# A nanobody against a helical site on an LprI-like domain

A lysine projects from one helix of the target, beside a stretch of leucines and valines bordered by acidic side chains. The target is the lysozyme inhibitor LprI-like N-terminal domain-containing protein from Pseudomonadota, and the binder is a 123-residue nanobody. All structures and effects on binding described here are computed, not measured.

Target sequence: MTKLFALVPPLVLLTLSAADPARAASFACDKAGTPDETAICAHLPLNDMDVEMATRFAILKDVLPMGGQTKLRDDQETWLKERHACGADLACLRGLYETRLKVLRGVLAEFAKQGPQ

Starting nanobody: QVQLQESGGGLVQAGGSLRLSCAASERTFDIYDMGWFRQAPGREREFLAQINYNGRKTYYAESVKDRTTISRDNAKNTVYLEMNNLNADDTGIYFCAALLAFQPNGEEDYDYWGQGTQVTVSS

The two are predicted to dock like this:
Amino acid sequence: MTKLFALVPPLVLLTLSAADPARAASFACDKAGTPDETAICAHLPLNDMDVEMATRFAILKDVLPMGGQTKLRDDQETWLKERHACGADLACLRGLYETRLKVLRGVLAEFAKQGPQ
Amino acid sequence: QVQLQESGGGLVQAGGSLRLSCAASERTFDIYDMGWFRQAPGREREFLAQINYNGRKTYYAESVKDRTTISRDNAKNTVYLEMNNLNADDTGIYFCAALLAFQPNGEEDYDYWGQGTQVTVSS
């Protein structure tokens, strides 16, 4: 008389952890309300570019004189309207961010070379 | 550092048109607002026009806005000035200048200047 203990392995429910929601720095992704914002939140390369853009914008805003801050803000508002006009078109959004980042990177680098005076 | 070279100056008849070019030697031309100025003999240098780094905004001196157009081609690192209906008062040295984007709009704020090109309007 041999008692066989059948070991039934526990069913391991593989809970897929939801990835952290994509963060855009220019807006909250849980409040994305337009096709361009939704596309940015859904695509990590666009989200990363938005974070860099917002970071460089904030640095420039802090270091520019008041007249330059006003020009930077007004220029950013115009650029955001252009981003809105892209809708969910990923090529439009990518090109727009690439051009914007080239400008913000270049201006910040040249401003830093000139130094205070 | 931006190096600027104007071209297209010379002798023009009254009522004629002026088309100047300014070539930049710097590959980062697209981070600069570009301006055109002129200096008549015995007068202070005066602002004519400015175009922002991406070409979307233009500003004109009131005295010339009805006959003047500024434009740029960032692929060619070039800014242009067109002025129509010239008269003797348009005689002078014409300068292009570069201002880093997001700087105040003052003549004292332009950091890089071309050598200038002479324009002479004959009657």
């Amino acid at each position: 008389m041999t008692k066989l203990f059948a070991l039934v392995p526990p069913l391991v429910l593989l809970t897929l952890s939801a990835a952290d929601p994509a963060r855009a720095a220019s807006f909250a992704c849980d409040k994305a309300g337009t096709p361009d914002e939704t596309a940015i939140c859904a695509h990590l390369p666009l989200n990363d570019m938005d974070v860099e853009m917002a970071t460089r914008f904030a640095i420039l805003k802090d270091v520019l004189p008041m007249g330059g801050q006003t020009k930077l803000r007004d220029d950013q508002e115009t650029w955001l309207k252009e981003r809105h006009a892209c809708g969910a078109d990923l090529a439009c959004l990518r090109g727009l961010y690439e051009t914007r980042l080239k400008v913000l990177r270049g201006v910040l680098a040249e401003f830093a070379k000139q130094g205070p005076q | 550092q931006v190096q600027l070279q104007e071209s297209g100056g010379g002798l023009v008849q009254a009522g004629g048109s002026l088309r100047l070019s300014c070539a930049a030697s710097e590959r980062t031309f697209d981070i600069y607002d570009m301006g055109w100025f002129r200096q008549a003999p015995g007068r202070e240098r005066e602002f004519l026009a400015q175009i922002n780094y991406n070409g979307r905004k233009t500003y004109y001196a009131e005295s010339v806005k009805d006959r003047t157009t500024i434009s740029r081609d960032n692929a060619k690192n070039t800014v242009y000035l067109e002025m129509n209906n010239l008269n003797a008062d348009d005689t002078g040295i014409y300068f292009c200048a570069a201002l880093l984007a997001f700087q105040p709009n003052g003549e004292e704020d332009y950091d890089y200047w071309g050598q200038g090109t002479q324009v002479t309007v004959s009657s």

Residues are numbered sequentially along each chain, not by an antibody scheme. The lysine, target K71, initially meets binder D33 in CDR1 and binder Q103 and N105 in CDR3. Binder I31, L100 and F102 converge on target V107, while CDR2 reaches target D75 and E82. Every substitution is made in the nanobody, and each design is built on and compared with the incumbent, the best design so far.

## CDR3 and CDR2 around the site

With D111I, predicted affinity rises. This CDR3 position only grazes target Q114, whether it holds aspartate or isoleucine, so contacts do not explain the gain. Removing a negative charge near a helix that carries target E110 may help. The design becomes the incumbent.

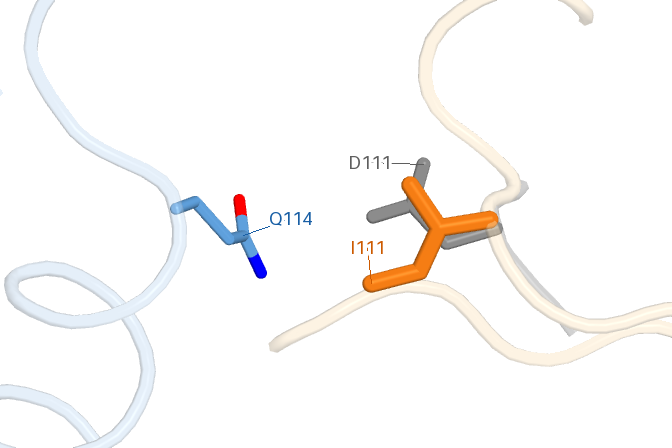
D111I beside target Q114, with the old side chain gray, the new one orange and target residues blue. These views use one predicted model apiece and draw its polar contacts as dashes; the text goes by what most predictions agree on, which may be fewer bonds.

R56G is predicted to be tolerated, without benefit. Glycine gives up the salt bridge between this CDR2 arginine and target E82. The pair seems to contribute little, as is common when water competes for both charges, and the incumbent stays.

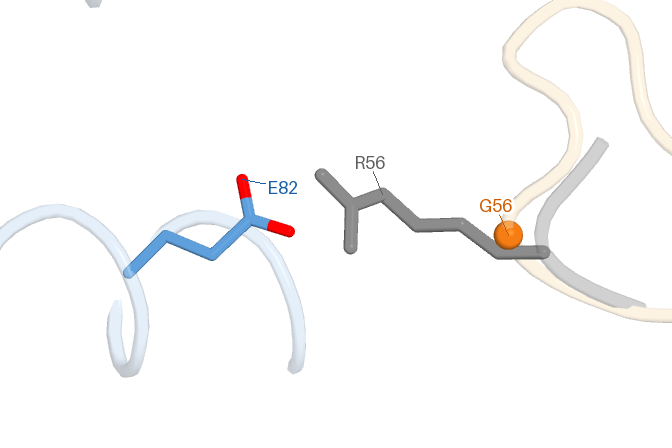
R56G with target E82.

G106R leaves predicted affinity essentially level. Neither glycine nor arginine at this CDR3 position makes a lasting contact with the target. Binder P104 picks up a contact with target G67, but the substitution is not kept.

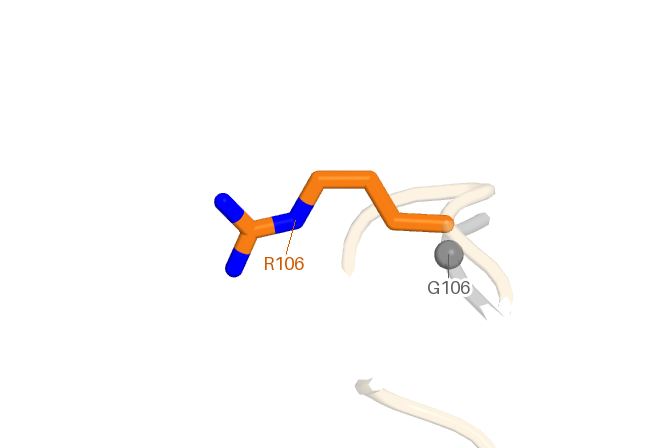
G106R, with no target residue near enough to be drawn.

For L99A, the predicted effect is neutral. The CDR3 leucine only brushes target K71, and alanine loses even that. So marginal a contact appears dispensable, and the incumbent is unchanged.

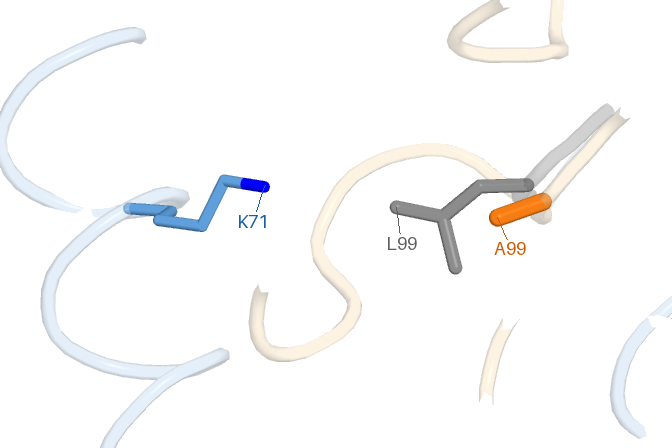
L99A with target K71.

## The V107 surface and the K71 helix

On L100Y, the modelled interface deteriorates sharply. Binder L100 rests against target V107, E110 and F111, whereas tyrosine keeps only E110. CDR1 contacts shift too: binder I31 trades target V107 for V103, and binder D30 presses against target K102. A long, rigid ring with a hydroxyl probably cannot settle where the branched leucine does.

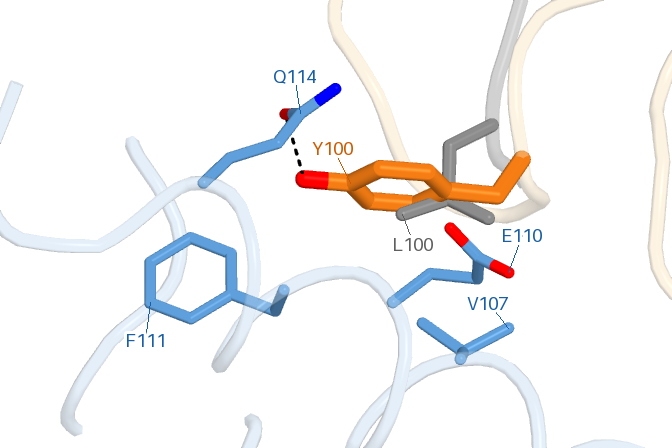
L100Y with target V107, E110, F111 and Q114.

D33L is predicted to be severely damaging. Binder D33 forms a salt bridge with target K71, and with leucine there the nanobody cannot be placed reliably on the target. Leucine offers nothing to an ammonium group, which suggests that this charge pair, unlike the one at target E82, anchors the complex.

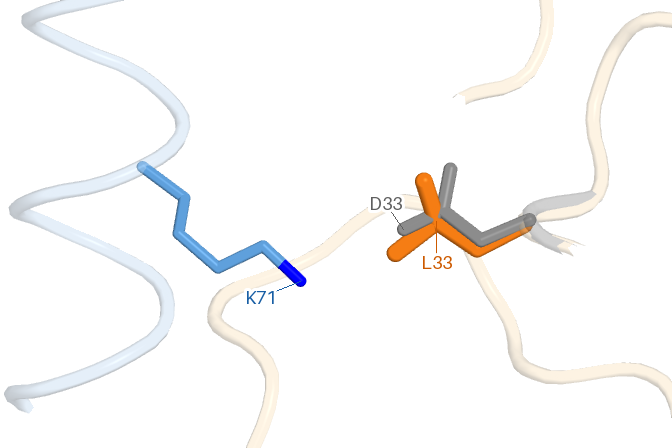
D33L, overlaid on the earlier design's pose, with target K71.

K57S makes no appreciable difference to predicted affinity. The CDR2 lysine skims target D74, and serine has no persistent partner. Opposite charges in such loose proximity seem to add little, and the lysine stays.

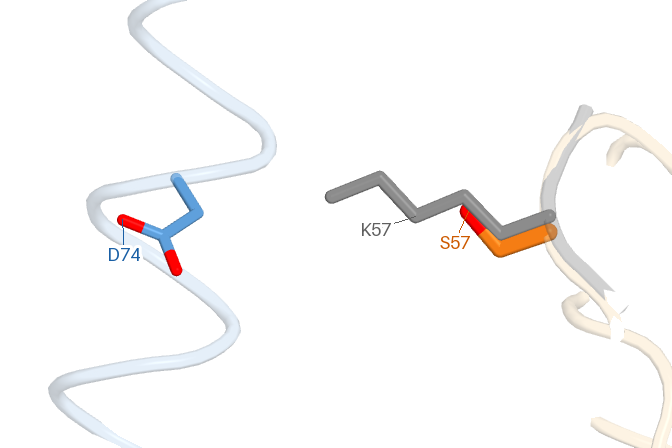
K57S with target D74.

After Y32G, predicted affinity is far lower. The CDR1 tyrosine makes only light contact with target E110, yet the glycine variant has no dependable modelled arrangement. That contact hardly accounts for the loss. The ring may instead support the loop that presents binder I31 and D33.

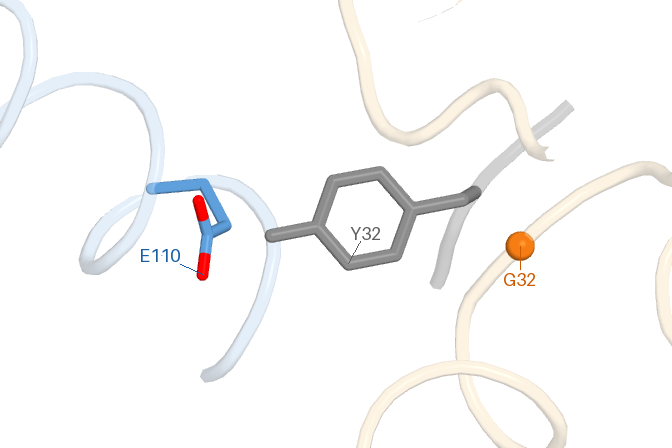
Y32G with target E110.

The predicted effect of Y53E is strongly negative. In CDR2, binder Y53 hydrogen-bonds to target D75 and R100 and lies against target D75 and V103. Glutamate retains the V103 contact but loses both hydrogen bonds and brings a like charge close to D75, a likely source of repulsion. Binder I31 also leaves target V107, and added contact between binder R56 and target E82 does not compensate.

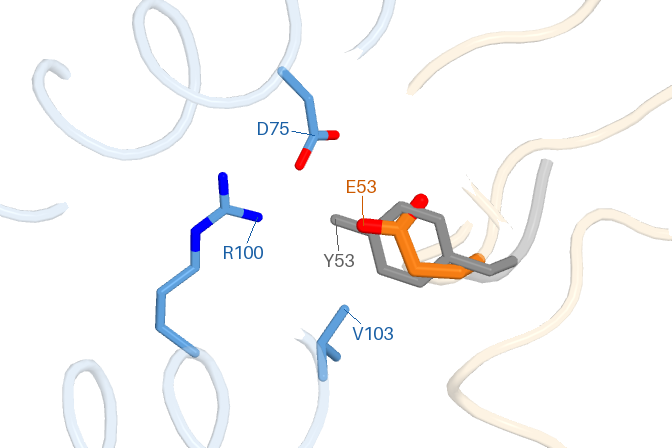
Y53E with target D75, R100 and V103.

With I31D/Y53W, predicted affinity falls steeply, and no credible binding geometry emerges. Binder I31 normally covers target G106, V107 and E110, a poor setting for a carboxylate. Tryptophan at binder position 53 is bulkier than tyrosine and lacks its hydroxyl. Either substitution could be responsible, or both.

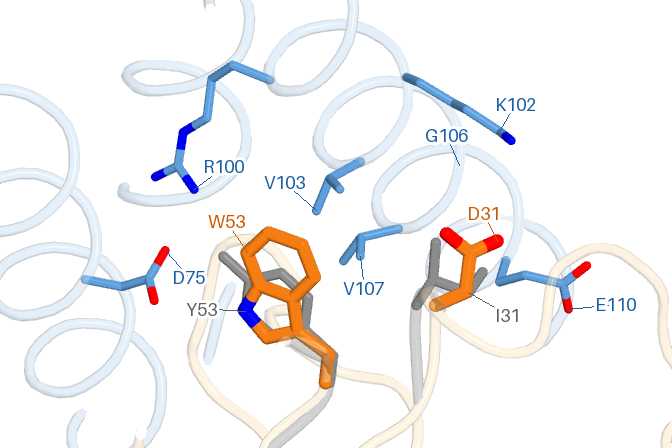
I31D/Y53W, overlaid on the earlier design's pose, with target D75, R100, K102, V103, G106, V107 and E110.

## CDR3 between P65 and V107

Q103M/D109Y is predicted to be advantageous. Binder Q103 lies against target F111 in the incumbent, while methionine lies against target P65, and both make a backbone hydrogen bond to target K71. Binder P104 gains contacts with target G67 and G68. Binder position 109 has no stable target contact before or after.

A flexible, nonpolar methionine plausibly suits the proline ring, but the loss of another CDR3 negative charge could also matter, so neither substitution can be credited alone. Both join D111I in the new incumbent.

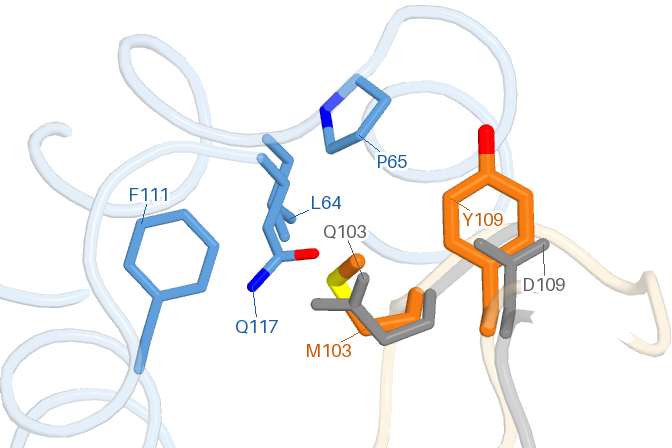
Q103M/D109Y with target L64, P65, F111 and Q117.

Predicted affinity is much lower for L100D/M103L, and the complex can no longer be modelled with confidence. Aspartate would put a charge against target V107 and F111 and beside E110, while leucine replaces the methionine at target P65. The earlier L100Y result makes position 100 the likelier cause, although the two effects are not separated.

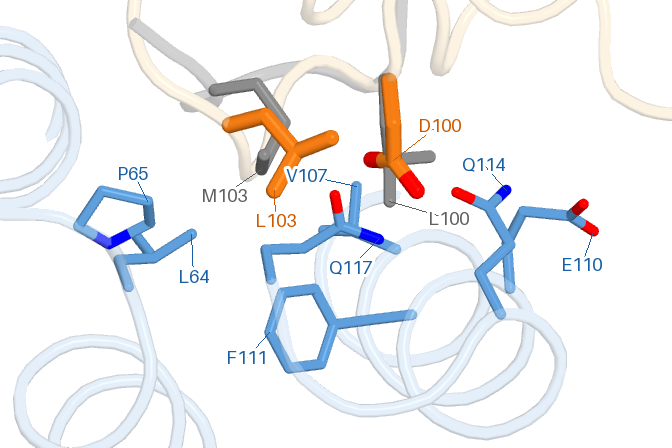
L100D/M103L, overlaid on the earlier design's pose, with target L64, P65, V107, E110, F111, Q114 and Q117.

I31F/F102P makes the modelled interface deteriorate markedly. Binder F102 spans target L60, L72, D75, V103 and V107, whereas proline reaches only target L64 and V107. At binder position 31, phenylalanine keeps target G106 but exchanges V107 for K102 and V103. A new backbone hydrogen bond from binder A101 to target K71 does not offset these changes. Losing the broad aromatic contact is a probable cost, though its share is unknown.

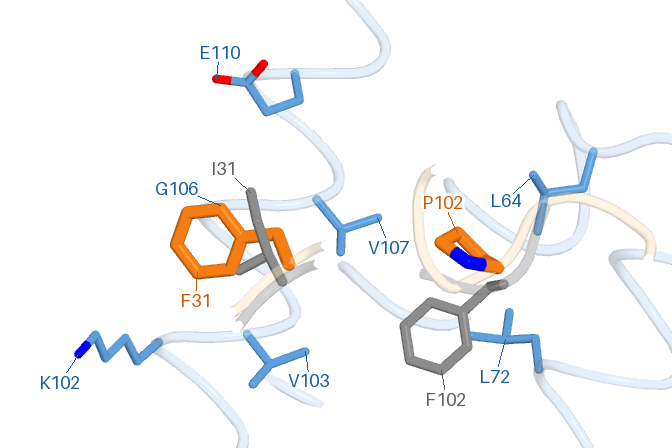
I31F/F102P with target L64, L72, K102, V103, G106, V107 and E110.

With A101N, predicted affinity falls. The CDR3 alanine lightly touches target V107, and asparagine adds only a glancing contact with target V103. An amide beside two valines probably sheds water without finding a hydrogen-bond partner.

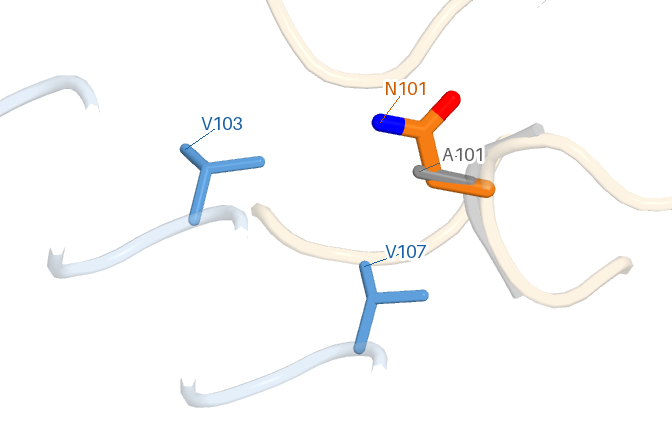
A101N with target V103 and V107.

## CDR1 and CDR3 along the flanks

Y32R/I111L has a strongly negative predicted effect. Binder Y32 now rests against target E110, and arginine converts that contact into a salt bridge. Leucine at binder position 111 loses the faint contact with target Q114. Together with Y32G, this suggests that the tyrosine ring supplies something a charge pair cannot, though I111L may contribute.

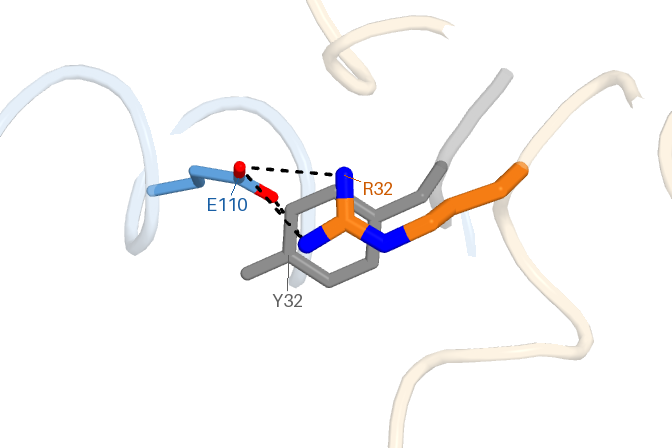
Y32R with target E110.

D30G/P104W lowers predicted affinity. Binder D30 gives up its salt bridge to target K102, and glycine merely brushes target V103. Binder P104 fits against target P65, G67 and G68, but tryptophan keeps only G67, and binder M103 loses P65 as well. The cost could come from either flank.

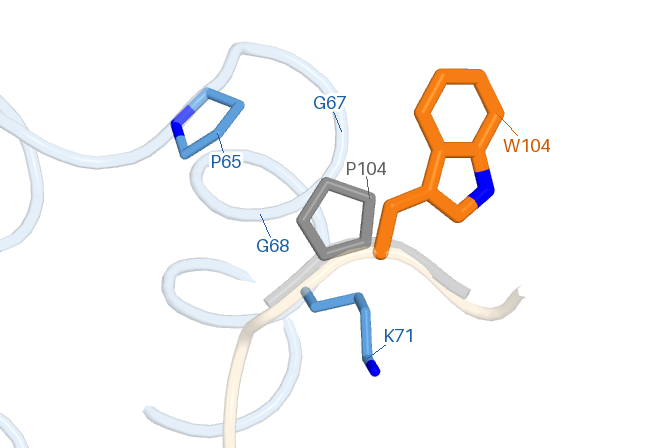
P104W with target P65, G67, G68 and K71.

## What the site asks of a binder

The best design overall carries Q103M/D109Y/D111I. Its predicted affinity is much higher than that of the starting nanobody, and its interface is modelled with confidence.

Final nanobody: QVQLQESGGGLVQAGGSLRLSCAASERTFDIYDMGWFRQAPGREREFLAQINYNGRKTYYAESVKDRTTISRDNAKNTVYLEMNNLNADDTGIYFCAALLAFMPNGEEYYIYWGQGTQVTVSS

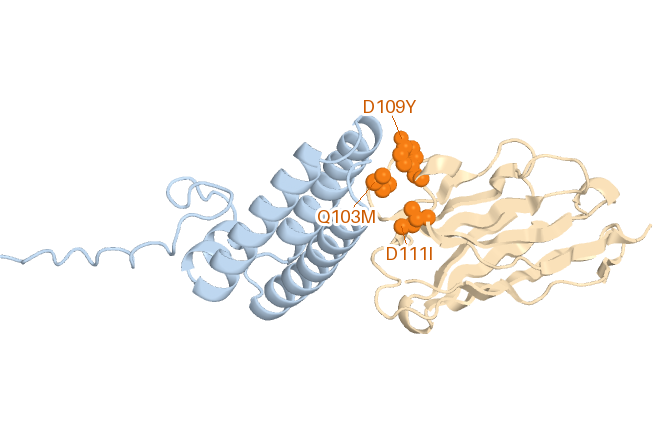
The whole final complex, with the target pale blue, the binder pale orange and side chains that differ from the start as orange spheres.

The predictions favor close-fitting nonpolar side chains over the target surface around V103 and V107: leucine at binder position 100, a small alanine at 101 and, on evidence from paired substitutions, phenylalanine at 102 and isoleucine at 31. They also favor aspartate at binder position 33 for target K71, tyrosine at 53 for target D75 and R100, and tyrosine at 32 beside target E110.

On the flanks, the favored arrangement places binder M103 and P104 against target P65 to G68 and retains binder D30 opposite target K102. It has uncharged residues at binder positions 109 and 111, for reasons the contacts leave open. Binder positions 56, 57, 99 and 106 each accept the one replacement tried.

The models argue against polar or oversized groups facing target V107, a carboxylate next to target D75, and removal of the acidic partner of target K71. They also caution against valuing every salt bridge equally: the one to target K71 appears central, while the one to target E82 can go with little predicted cost.